Engineer: The target is a DUF4286 domain-containing protein from the Microgenomates group, and the binder is a nanobody.

Target sequence: MKVLQWSMTIPNNKEQAFIKWFDEFAGPTLEGFGAKKHELHKVEDKQIIGRQTLEKNRFIERVYFEDSFNLPDYFTNVKNNSEAHKLSQSYEEIFGATDIELRILVSP

Starting design: QVQLVETGGGLVQPGGSLRLSCTASGFTSGMIILRWVRQAPGKGLEWLSGIIVDSGDTTYADSVKGRFTISRDNAKNTLYLQMNSLQPDDTAVYFCAALVFSRNPARGTLSITDYWGQGTQVTVSS

How does the starting design sit on the target?

Analyst: Every structure and binding outcome here is computed, not measured. Numbering is sequential along each chain, with no antibody scheme. The nanobody covers a mostly helical surface. Its M31 and I33 in CDR1, I52 in CDR2 and F101 in CDR3 gather on a hydrophobic patch formed by the target's W21, F25, I94 and F95. Elsewhere, CDR3 reaches the target's P28, E83, K86 and L87, while CDR2 and framework residue W47 cover the edge at the target's K14 and E93.

Engineer: The binder's D57, in CDR2, only grazes the target's N13, K14 and A17. How would D57Y change engagement?

Analyst: It is predicted to weaken engagement, so the starting design remains the working design. The variant has no reliable placement on the target. A bulky ring may fit poorly here, or the negative charge may be useful near the target's K14.

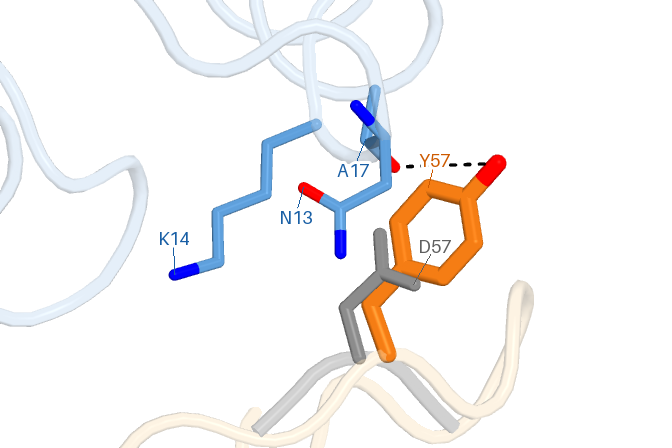
D57Y beside target residues N13, K14 and A17, with the old side chain in gray, the new one in orange and the target's residues in blue. Only one of the repeated predictions is pictured each time, with dashes for its possible hydrogen bonds; the text counts only contacts that most of the models share.

Engineer: M31 in CDR1 rests against the target's W21, F25 and F95. Does M31F make the association less stable?

Analyst: Yes, the modelled association becomes less stable, and M31 stays. No trustworthy bound arrangement emerges. Flexible methionine can probably bend around these aromatic side chains in a way that a rigid ring cannot.

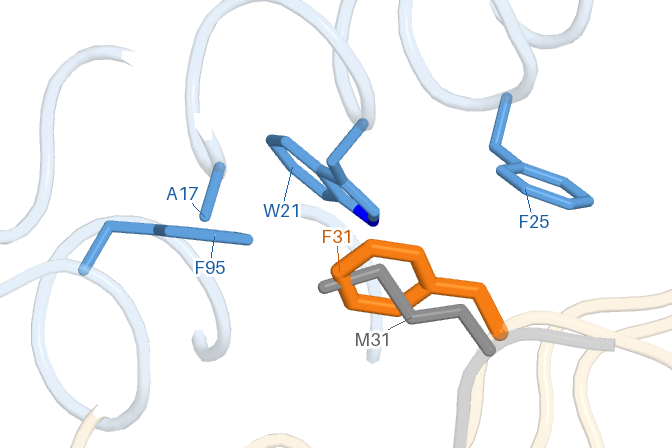
M31F with target residues A17, W21, F25 and F95.

Engineer: S111 in CDR3 just brushes the target's E83. Up, down or flat: how does S111T affect binding?

Analyst: Down, in the prediction, so serine is kept. The variant's position on the target is uncertain, and so light a contact does not explain the loss. Threonine's branching might disturb the shape of the loop.

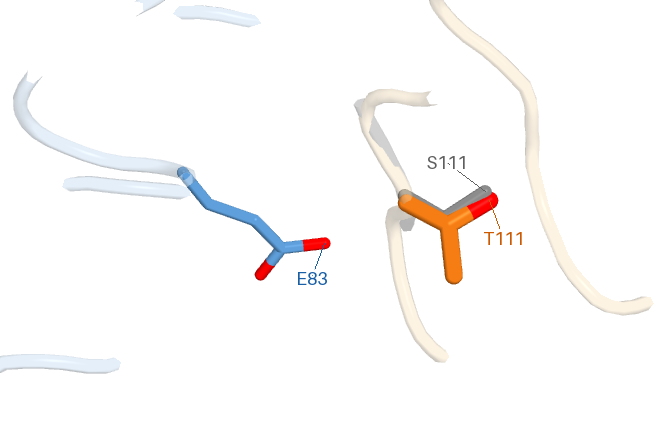
S111T next to the target's E83.

Engineer: I112 in CDR3 lies against the target's E83, K86 and L87, and its backbone hydrogen-bonds to E83. What would I112V do to engagement?

Analyst: Predicted engagement is about unchanged, and the working design keeps I112. Valine still meets the target's E83 and K86, without the L87 contact or the hydrogen bond. Farther off, the binder's W47 loses the target's E93, and the binder's T59 loses its bond to the E93 backbone and its contact with I94. The contacts do not explain why these losses cost so little.

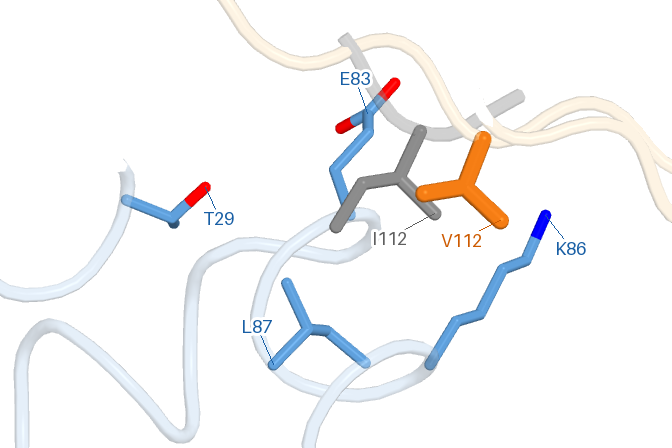
I112V with target residues T29, E83, K86 and L87.

Engineer: L99 in CDR3 leans on the target's K86. Does L99W destabilize the association?

Analyst: No, the association is predicted to become more stable, and L99W enters the working design. Tryptophan keeps the target's K86 and extends to Q89, S90 and I94. Salt bridges also appear from the binder's R35 to the target's E93 and from the binder's D114 to the target's K86, which gains a hydrogen bond with the binder's I112 backbone. The broad ring probably fills space along the helix that leucine leaves open, helping the surrounding polar groups settle.

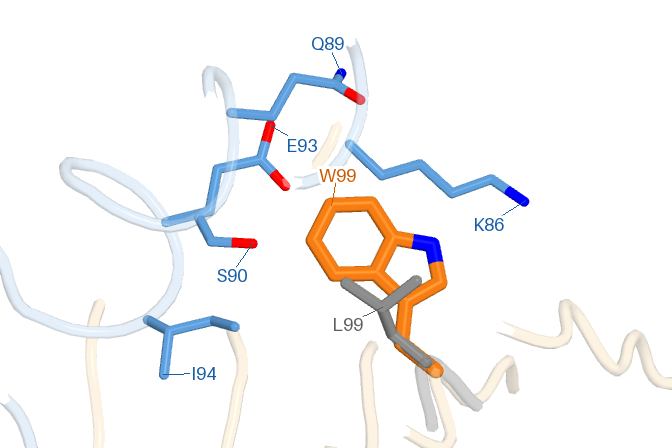
L99W with target residues K86, Q89, S90, E93 and I94.

Engineer: In this working design, the binder's D57 sits against the target's K14. Does D57K send binding up, down or leave it flat?

Analyst: Predicted binding goes sharply down, so D57 stays. There is no dependable pose to inspect, but a lysine facing the target's K14 would plausibly be repelled. That fits the tyrosine result: removing the negative charge hurts, and reversing it appears to hurt more.

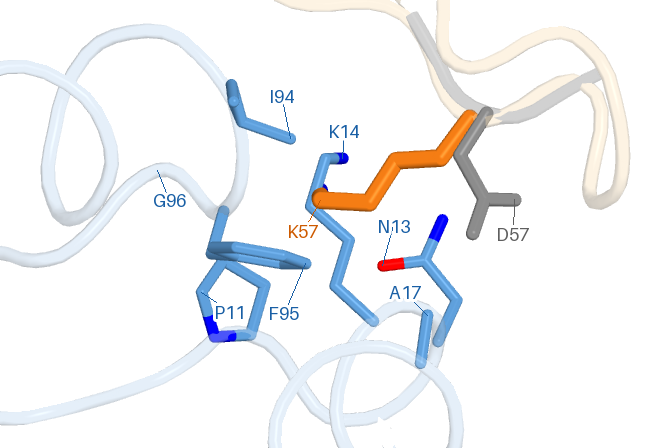
The D57K variant laid onto the earlier design's pose, with target residues including N13, K14 and A17.

Engineer: The binder's I112 still touches the target's E83, K86 and L87, with its backbone now bonded to K86. How would I112V change engagement with the binder's W99 present?

Analyst: It again leaves computed engagement about the same, and isoleucine remains. Valine holds the target's E83 and K86 and the backbone bond but lets go of L87, while the binder's W99 loses the target's S90. In both settings, isoleucine's extra carbon seems to add little.

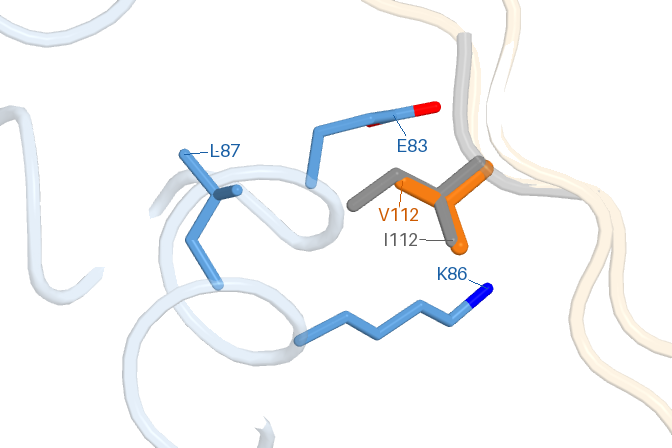
I112V with target residues E83, K86 and L87.

Engineer: R103 in CDR3 hydrogen-bonds to the backbone of the target's E24 and lies against F25. Does R103G make the association less stable?

Analyst: Yes, far less stable by prediction, and R103 is retained. The variant cannot be placed with confidence. Glycine removes the side chain behind those interactions and frees the backbone, so it may both cost an anchor and loosen CDR3.

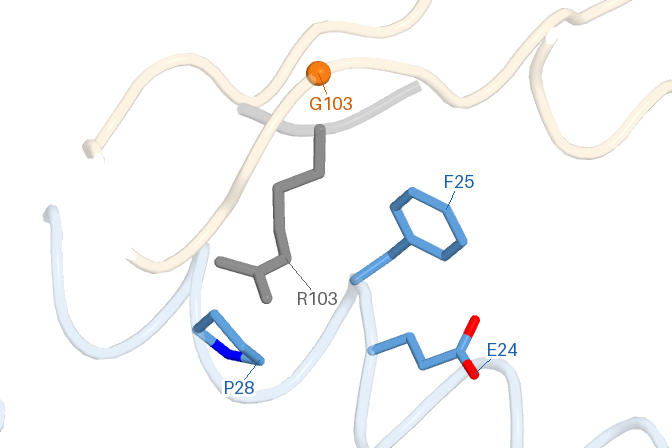
R103G with target residues E24, F25 and P28.

Engineer: F101 in CDR3 nestles among the target's W21, F25 and I94. Up, down or flat for F101L?

Analyst: Down, with a large predicted loss, so F101 stays. No convincing complex emerges. Leucine is also hydrophobic, which suggests that it takes the reach and flat face of the ring to span these target residues.

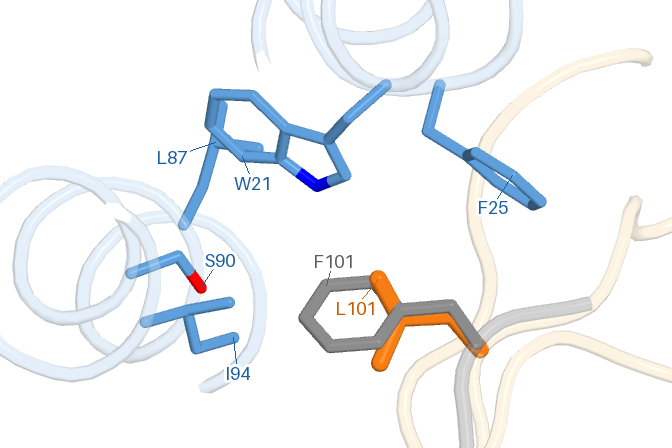
F101L with target residues W21, F25, L87, S90 and I94.

Engineer: L110 in CDR3 currently contacts the target's F25, T29 and L87. How would L110Q change engagement?

Analyst: Engagement is expected to stay about level, and the mutation is not carried forward. Glutamine rests on the target's P28 instead, and the binder's R103 loses its bond to the target's E24 backbone. This position apparently does not need a large hydrophobic side chain.

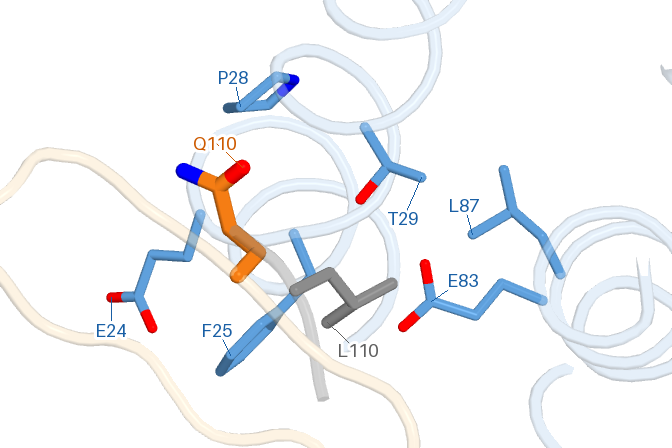
L110Q with target residues including F25, P28, T29 and L87.

Engineer: R107 in CDR3 has no consistent contact with the target. Is the association less stable with R107L?

Analyst: No, modelled stability is about the same, and R107 remains. Leucine finds no lasting partner either, presumably because this part of the loop lies outside the interface.

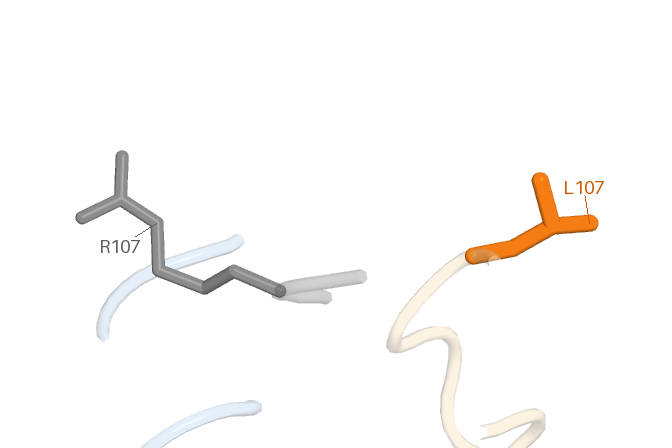
R107L, with the old binder laid onto the new pose and no target residue near enough to draw.

Engineer: Its neighbour G108 also lacks a persistent target contact. Is binding up, down or flat with G108D?

Analyst: Flat, as predicted, so the working design keeps glycine. Aspartate makes no regular contact, and the loop seems able to accommodate a side chain and a charge here.

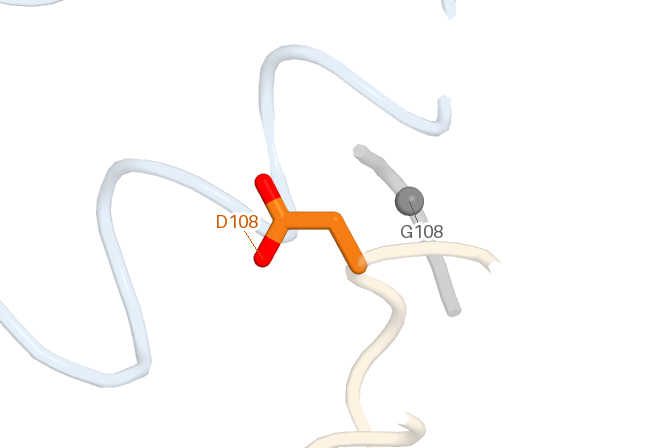
G108D, with the old binder laid onto the new pose and no target residue within drawing range.

Engineer: Back at the binder's L110, which touches the target's F25, T29 and L87, how would L110T change engagement?

Analyst: It strengthens predicted engagement, and L110T joins L99W in the working design. Threonine trades leucine's packing for a hydrogen bond to the target's T29, although the salt bridge between the binder's D114 and the target's K86 disappears. Since glutamine brings no gain, polarity alone seems insufficient. The likely advantage is a short side chain that holds a hydroxyl within reach of T29.

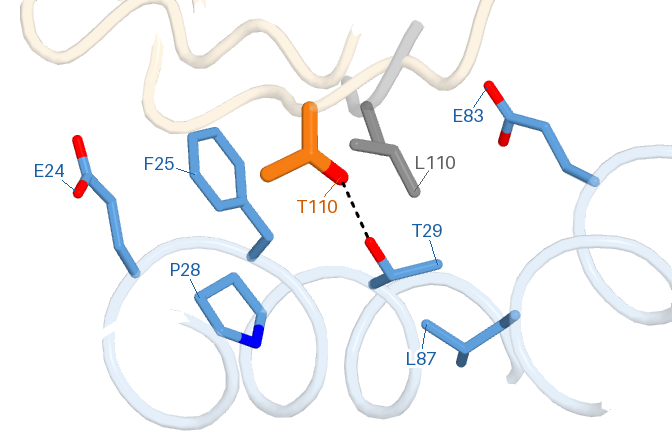
L110T with target residues including F25, P28, T29 and L87.

Engineer: D114 in CDR3 still rests against the target's K86. Does D114E make the association less stable?

Analyst: No, computed stability is much the same, and D114 stays. Glutamate also touches the target's K86 without restoring the salt bridge, and the binder's I112 loses its backbone bond to that lysine. Extra length appears to offer no advantage.

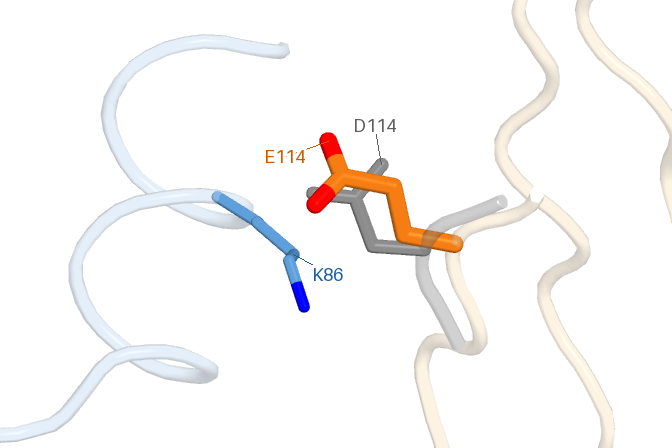
D114E beside the target's K86.

Engineer: The binder's W99 now spans the target's K86, Q89, S90, E93 and I94. Up, down or flat for W99Y?

Analyst: Predicted binding goes down, so tryptophan is kept. Tyrosine retains the target's K86 and hydrogen-bonds to Q89 but gives up S90, E93 and I94. Taken with leucine, this suggests that broad coverage of the helix matters more here than an added polar bond.

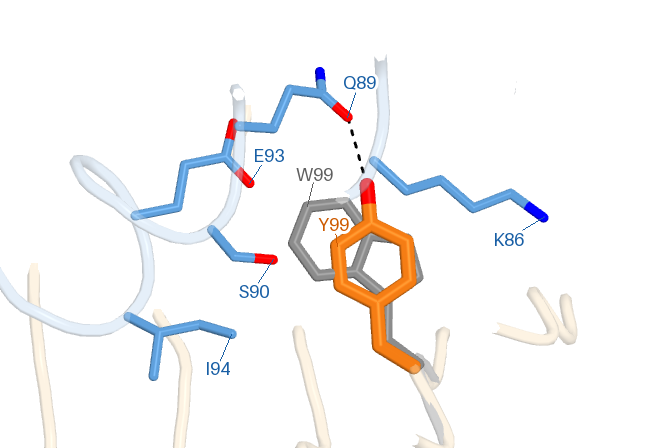
W99Y with target residues K86, Q89, S90, E93 and I94.

Engineer: I33 in CDR1 sits against the target's I94. How would I33V change engagement?

Analyst: It strengthens modelled engagement, and I33V is carried forward. Valine keeps the contact with the target's I94, and the binder's T110 now meets the target's F25. The local contacts do not explain the gain, though a smaller side chain may let the nanobody seat more snugly.

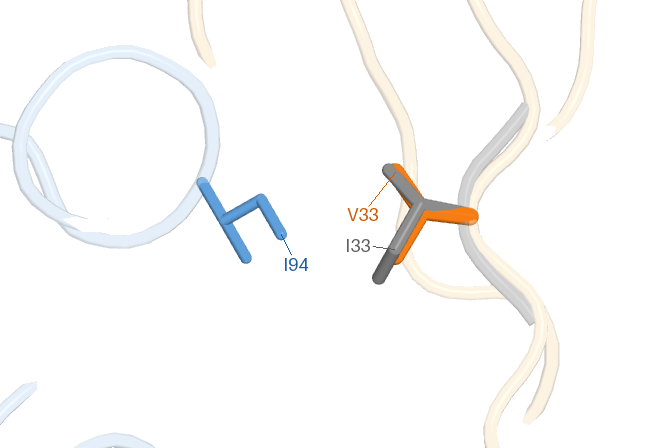
I33V beside the target's I94.

Engineer: Which design comes out best overall?

Analyst: The one carrying I33V, L99W and L110T. Its predicted binding is far better than the starting design's, with moderate confidence in the modelled interface.

Final design: QVQLVETGGGLVQPGGSLRLSCTASGFTSGMIVLRWVRQAPGKGLEWLSGIIVDSGDTTYADSVKGRFTISRDNAKNTLYLQMNSLQPDDTAVYFCAAWVFSRNPARGTTSITDYWGQGTQVTVSS

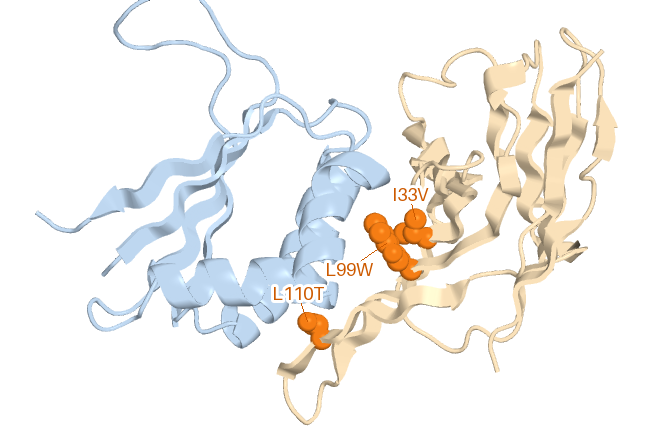
The whole final complex, with the target in pale blue, the binder in pale orange and the side chains changed by I33V, L99W and L110T as orange spheres.

Engineer: What does this target want from a binder?

Analyst: The predictions favor closely fitted hydrophobic side chains over the target's W21, F25 and I94: on the binder, an aromatic F101, a flexible M31 and a compact V33. They also favor a broad tryptophan at binder position 99, covering the target's helix from K86 to I94.

Around that core, they favor the binder's T110 bonding to the target's T29, its R103 reaching the target's E24 backbone, and its acidic D57 near the target's K14. The binder's R35, W47, I52, T58 and T59 line the target's K14, E93 and I94, though no variant tests them. There is apparent latitude at binder positions 107 and 108, for valine at 112 and for glutamate at 114.

On the binder, the predictions argue against leucine or tyrosine at 99, leucine at 101, glycine at 103, phenylalanine at 31, threonine at 111, and tyrosine or especially lysine at 57.